# Nanobody mutations against a Hyphomicrobiales nucleotidyl transferase domain

The target was a polymerase nucleotidyl transferase domain-containing protein from Hyphomicrobiales.

Target sequence: MTMRPSEALEMHRETIREILSRYPVSNPRVFGSVARGEDTEESDLDILVTPQPSLDYFELFRAQNEVGAAIGHSVDLRLDGEFSPRVLRRIQRDFTAL

Starting nanobody, numbered sequentially: QVQLQESGGGLVQPGGSLRLSCAASGSIVSISNVGWYRQAPGKQREPVAISFVHLPSPYAEPVKGRFTISRDNAQNKVYLQMNSLKPEDTAVYYCWLFDLGTLESSWGQGTQVTVSS

The two are predicted to dock like this:
Amino acid sequence: MTMRPSEALEMHRETIREILSRYPVSNPRVFGSVARGEDTEESDLDILVTPQPSLDYFELFRAQNEVGAAIGHSVDLRLDGEFSPRVLRRIQRDFTAL
Amino acid sequence: QVQLQESGGGLVQPGGSLRLSCAASGSIVSISNVGWYRQAPGKQREPVAISFVHLPSPYAEPVKGRFTISRDNAQNKVYLQMNSLKPEDTAVYYCWLFDLGTLESSWGQGTQVTVSS
Repeated sequence: MTMRPSEALEMHRETIREILSRYPVSNPRVFGSVARGEDTEESDLDILVTPQPSLDYFELFRAQNEVGAAIGHSVDLRLDGEFSPRVLRRIQRDFTAL
Repeated sequence: QVQLQESGGGLVQPGGSLRLSCAASGSIVSISNVGWYRQAPGKQREPVAISFVHLPSPYAEPVKGRFTISRDNAQNKVYLQMNSLKPEDTAVYYCWLFDLGTLESSWGQGTQVTVSS
């Protein structure tokens, strides 16, 4: 069964929140093709988070893998600090809450 | 979709050095987060070094002080200098790129690094 990541999000929203709550990140928001309603079965589920100061980048990678395994779809966790303020504002226009 | 091509892998003795190179299609390295991941036999792919545009470059703990990521924006390339190689560094090494404009990631096909006497 190949599900679009938007469908996986709807099915697993609470599981995603629970997993992310165990890592030093906050304010998860969906962006990218899922947020725009343009996703295909090949699309990633793109999630933006705000790191707490204690976050080790490898913890982020583990969180990404854990979410992906739980929902059966490719997940891309990004930190808001990875983006310029201009790009971050553009992404914010499309956000879908988790 | 950005295409990435790795080179520079091979067989090297413990204590040796290799320099991995990754060529990206288009002129996008300057506006992209780039990095190197590796996958040893029977293990999951893991990050080794990431060069962010807007954040400091993290290194995996086992490689700190031995590996250095760098980029050449003019030639649209990413490098991984690997010194003091150990058998546990044996893996397929993958170039990774996240285009901050399109918000899409890309992976190379990988290059084998084998550290053995």

Every structure and binding outcome here was computed, and none was measured.

## CDR2 and CDR3 around the target's E82 and F83

L55W/L103W was predicted to reduce affinity. The binder's L55 had rested on the target's G81 and E82, and L103 on its F31 and F83. With two bulky tryptophans the nanobody docked differently, putting W55 near the target's Y57 and F61, and W103 near its Q64 and V75.

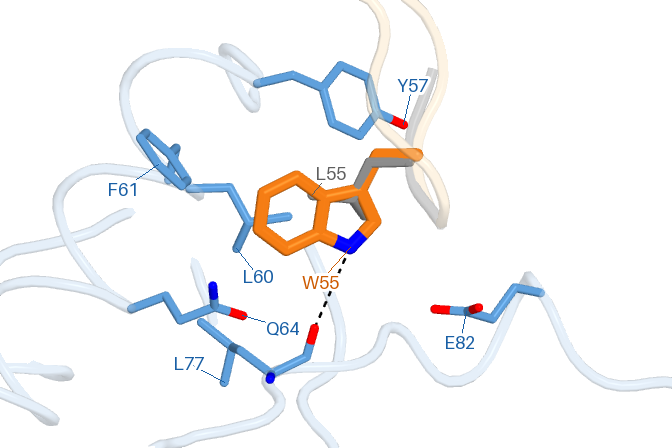
L55W near target Y57, F61 and E82, with the old binder overlaid on the new pose (old side chain gray, new orange, target blue). In every panel, a dashed line is a polar contact in that particular model; the description keeps to bonds found in a majority of the models.

The computed binding call for G101E/L103I was a gain. E101 kept glycine's backbone hydrogen bond to the target's R90 and added salt bridges to R86 and R90, while I103 still touched the target's F31 and F83. Charge pairing was the likelier explanation, though neither mutation was tried alone. This became the parent sequence.

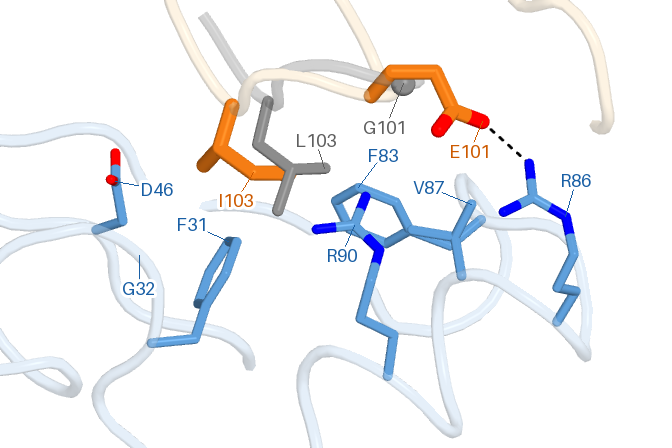
G101E/L103I with target F31, F83, R86 and R90.

Under L55H/P58S/F98A, the modelled interface became much weaker. H55 left the target's G81 and E82 to hydrogen-bond with Y57, and S58 only grazed its Y57 and F58. Alanine at CDR3 position 98 removed a ring that had covered the target's R78 and F83, so lost packing probably contributed.

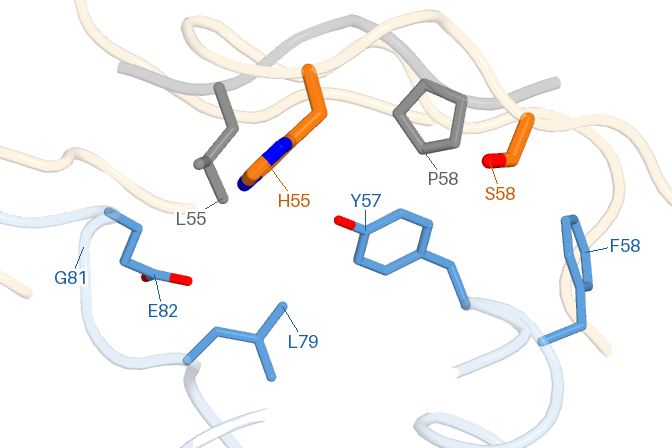
L55H/P58S with target Y57, F58, G81 and E82.

The L55I/Y59N variant was expected to bind about as well as the parent sequence, which was retained. I55 stayed hydrophobic, trading the target's E82 for L79, and N59 gave up only a marginal contact with the target's F58. The binder's E101 lost its salt bridge to R90 at no evident net cost.

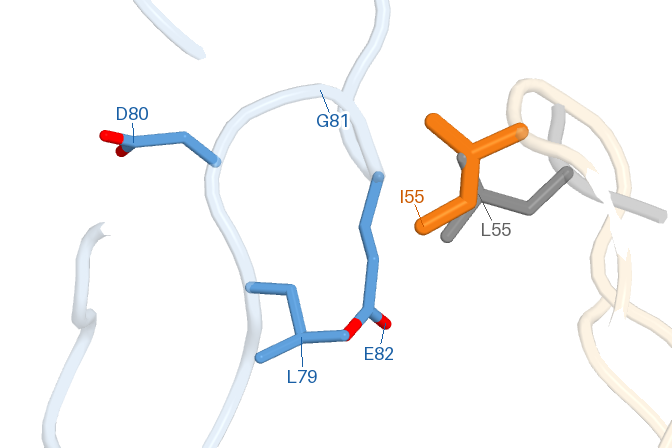
L55I with target L79, G81 and E82.

F98Y/L100V/S105N was predicted to be affinity-neutral and was not carried forward. Y98 covered the target's R78 and F83 as phenylalanine had, and V100 still reached F83. N105 turned a faint contact with the target's D76 into a hydrogen bond, without an overall benefit.

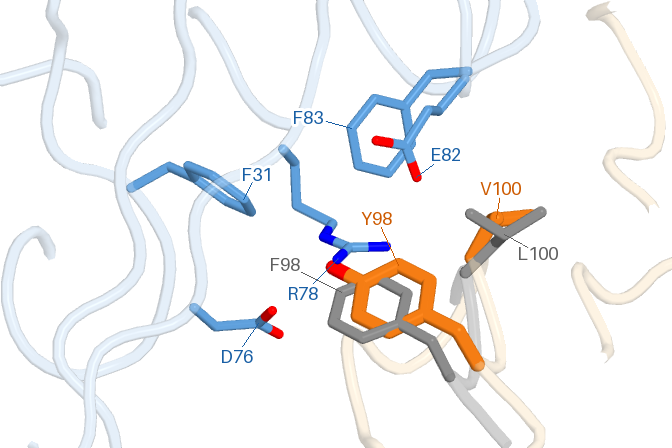
F98Y/L100V with target D76, R78 and F83.

For F52H/Y59V/T102D, the predicted call was a gain. The ring at 52 shifted from the target's E82 to Y57, while V59 remained peripheral and D102 made no lasting contact. The binder's L55 and I103 picked up the target's L79 and I91, respectively, although the E101 salt bridge to R90 disappeared. Better hydrophobic seating may have helped, but no single mutation could be credited. All three joined the parent sequence.

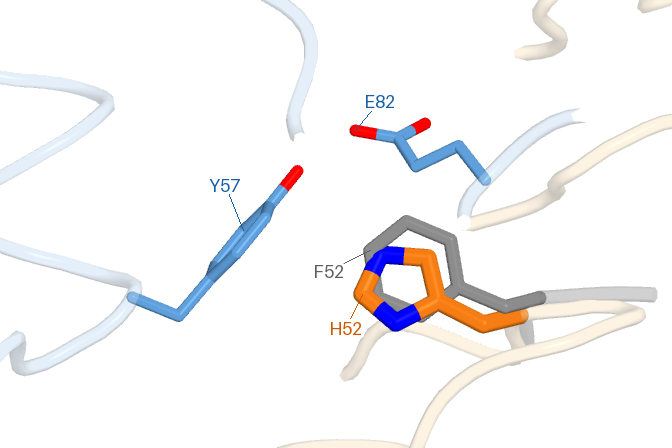
F52H with target Y57 and E82.

## CDR3 along the target's D76 and R78

With L100V/S105T, the interface was modelled as far weaker. V100 kept the target's F83 but lost E82, and T105 kept only the D76 hydrogen bond of serine's pair to the target's D44 and D76. Neighboring CDR3 contacts also fell away. L100V had appeared in a neutral variant earlier, so the cost may have come from S105T or the changed background.

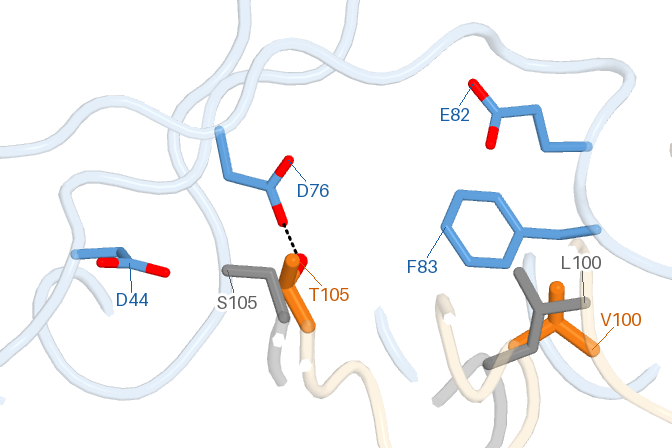
L100V/S105T with target D44, D76, E82 and F83.

P58V/F98L was predicted to bind less tightly than the parent sequence. V58 held the target's Y57 but lost F58. Where phenylalanine had spanned the target's D76, R78 and F83, L98 reached only R78, suggesting that hydrophobicity alone could not replace a broad, flat ring.

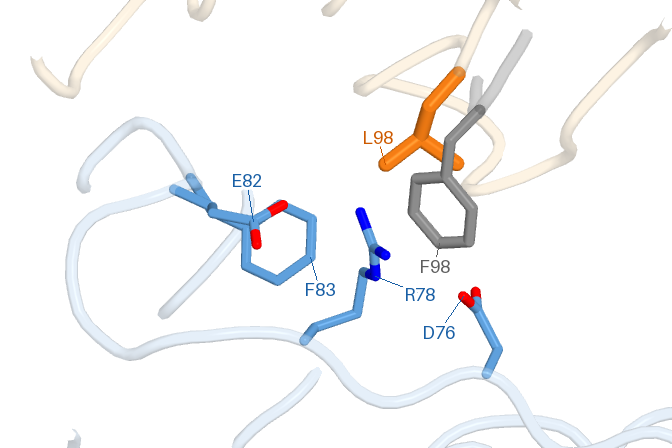
F98L with target D76, R78 and F83.

H54K/P58A/F98Y came out as affinity-enhancing in the predictions. K54 touched the target's G81 in place of E82, F83 and S84, and A58 kept only its F58. Y98 let go of the target's F83 but stayed on R78 and hydrogen-bonded to D76. The binder's Y37 and H52 also gained hydrogen bonds, to the target's Y57 and E82 respectively. This polar network plausibly helped, although F98Y had earlier been part of a neutral variant. The parent sequence took all three mutations.

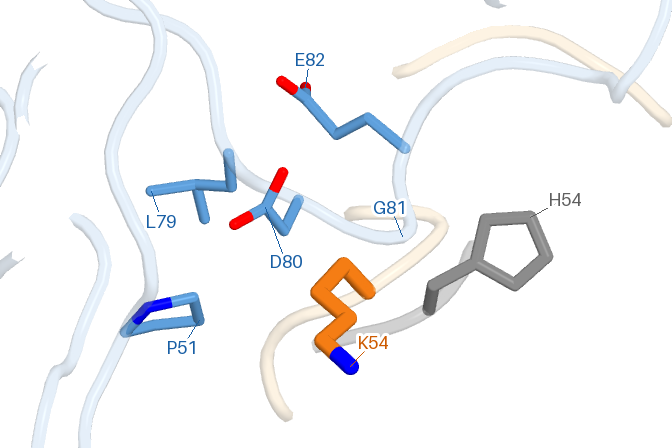
H54K near target L79, G81 and E82, with the old binder overlaid on the new pose.

The modelled binding call for Y98V/I103P was a loss. V98 could not make tyrosine's hydrogen bond to the target's D76 and hardly reached R78. P103 gained a backbone hydrogen bond to R78 but kept only V87 of the target's F31, F83 and V87 cluster. Both side chains were probably too small.

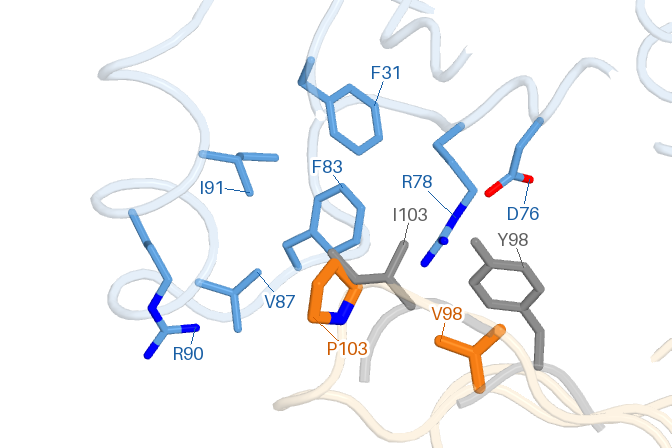
Y98V/I103P with target F31, D76, R78, F83 and V87.

Under Y98R/I103L, the predicted interface weakened sharply. R98 formed salt bridges with the target's D76 and E82, but also brought a positive charge close to its R78. L103 kept F83 and gained a backbone hydrogen bond to R78, while losing the target's F31 and V87. Repulsion and thinner packing may have outweighed the new bonds.

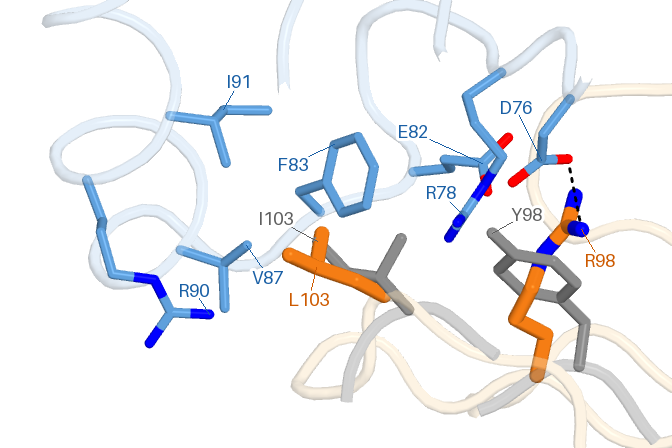
Y98R/I103L with target D76, R78, E82, F83 and V87.

The E101P/I103F variant was expected to bind far more weakly than the parent sequence. P101 preserved the backbone hydrogen bond to the target's R90 but could not pair with R86. F103 kept isoleucine's partners and added the target's R90 and I91. That extra packing evidently did not compensate, perhaps for the missing charge or a stiffer loop.

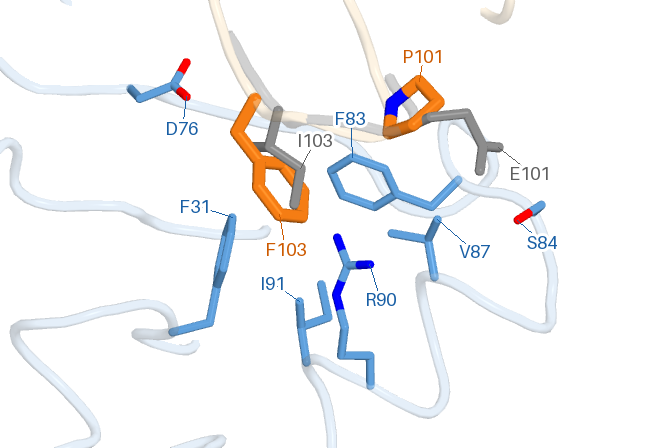
E101P/I103F with target F31, F83, V87, R90 and I91.

## The loops facing the target's Y57 and E82

N33Q/L55V was predicted to reduce affinity greatly. In CDR1, N33 had hydrogen-bonded to the target's E82, whereas the longer Q33 bonded to R78. The shorter V55 kept the target's Y57 but lost the target's own L55 and L79. The binder's P47 and W96 also came off Y57, suggesting a wider loosening.

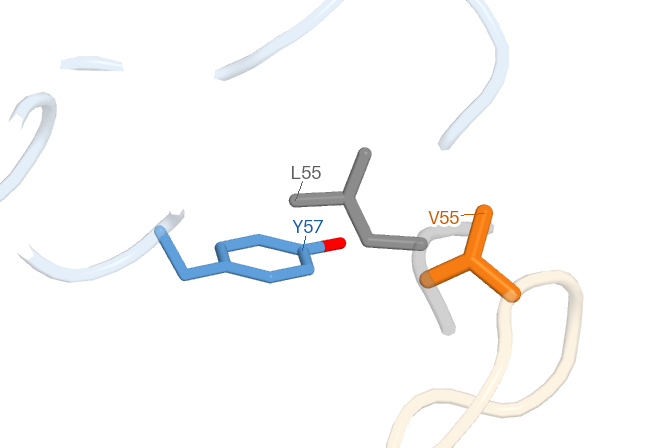
L55V beside target Y57, with the old binder overlaid on the new pose.

For H52F/K54Y/V59Y, the computed call was a loss. F52 still lay against the target's Y57 and E82 but could not supply histidine's hydrogen bond to E82, one possible cause. Y54 contacted the target's F83 and S84 instead of G81, Y59 remained marginal, and the binder's L55 slipped off the target's Y57.

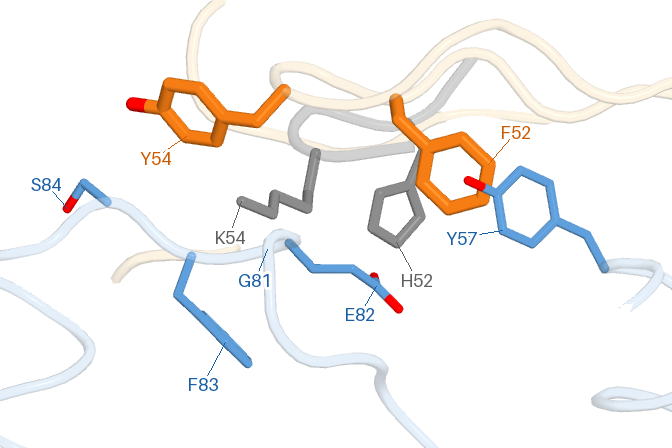
H52F/K54Y near target Y57, E82, F83 and S84, with the old binder overlaid on the new pose.

With N33F/V53I/V59Q, predicted binding became much weaker. No reliable pose emerged, so new contacts could not explain the result. The binder's N33 and V53 had both engaged the target's E82, and phenylalanine could not have reproduced asparagine's hydrogen bond.

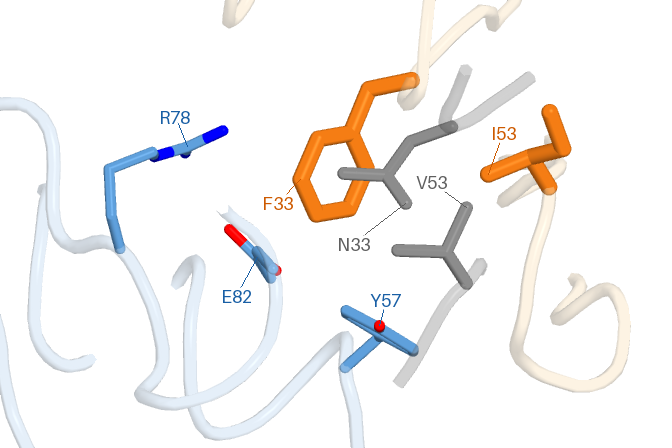
N33F/V53I with target Y57, R78 and E82.

I50S/L100Q was expected to bind much less tightly than the parent sequence. S50 still touched the target's Y57, but the binder's P47 and H52 no longer did. Q100 stayed on the target's F83 and hydrogen-bonded to the backbone of E82 and S84, while the binder's S32 replaced N33 in bonding to E82. These polar contacts apparently could not offset the lost packing.

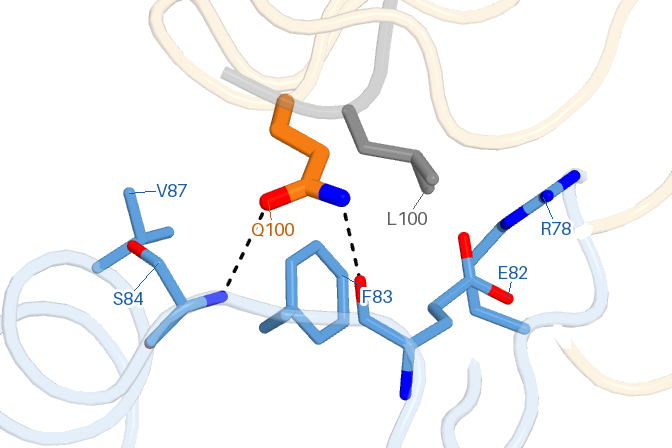
L100Q with target E82, F83 and S84.

P56M/V59Y/W96L was predicted to be strongly affinity-reducing. Its docking was too uncertain to assign contacts. Of the three original residues, only W96 had made a firm contact, with the target's Y57, but removing proline could also have reshaped CDR2.

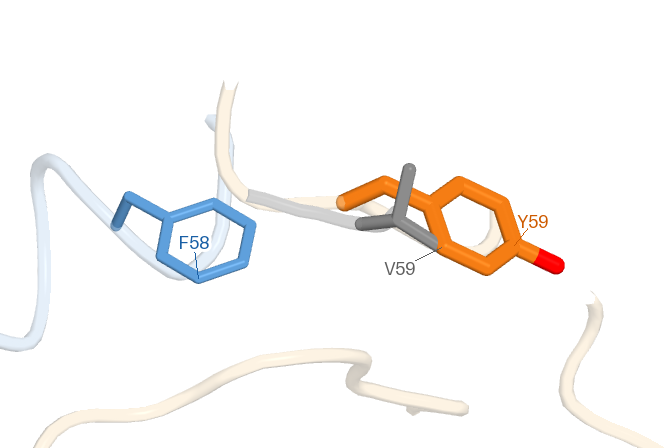
V59Y near target F58, with the variant overlaid on the earlier design's pose.

## The complete interface

The best design carried F52H/H54K/P58A/Y59V/F98Y/G101E/T102D/L103I. It was predicted to bind far better than the starting nanobody, with a confidently modelled interface.

Final sequence: QVQLQESGGGLVQPGGSLRLSCAASGSIVSISNVGWYRQAPGKQREPVAISHVKLPSAVAEPVKGRFTISRDNAQNKVYLQMNSLKPEDTAVYYCWLYDLEDIESSWGQGTQVTVSS

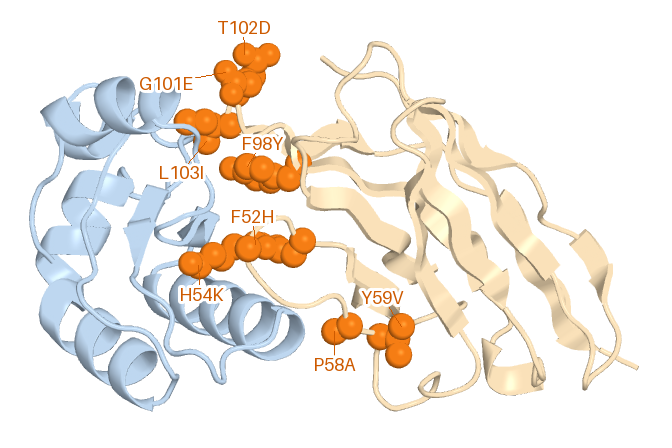
The final complex, with the target pale blue, the binder pale orange and the changed side chains as orange spheres.

The predictions favored nonpolar cover for the target's Y57, F58 and F61, supplied by the binder's Y37, P47, I50, L55, A58, A60 and W96. At the target's E82 they favored compact hydrogen-bond donors, the binder's N33 and H52. In CDR3 they favored an aromatic ring at 98 over the target's R78, with tyrosine also bonding to D76, and an acid at 101 facing the target's R86. Medium-sized aliphatic residues, L100 and I103, suited the patch around the target's F83.

The models disfavored variants with small, aliphatic or positive residues at 98, replacements for N33 or E101, reduced packing on the target's Y57, or tryptophans at both 55 and 103. Since mutations always came in groups, these preferences remained inferences about individual positions.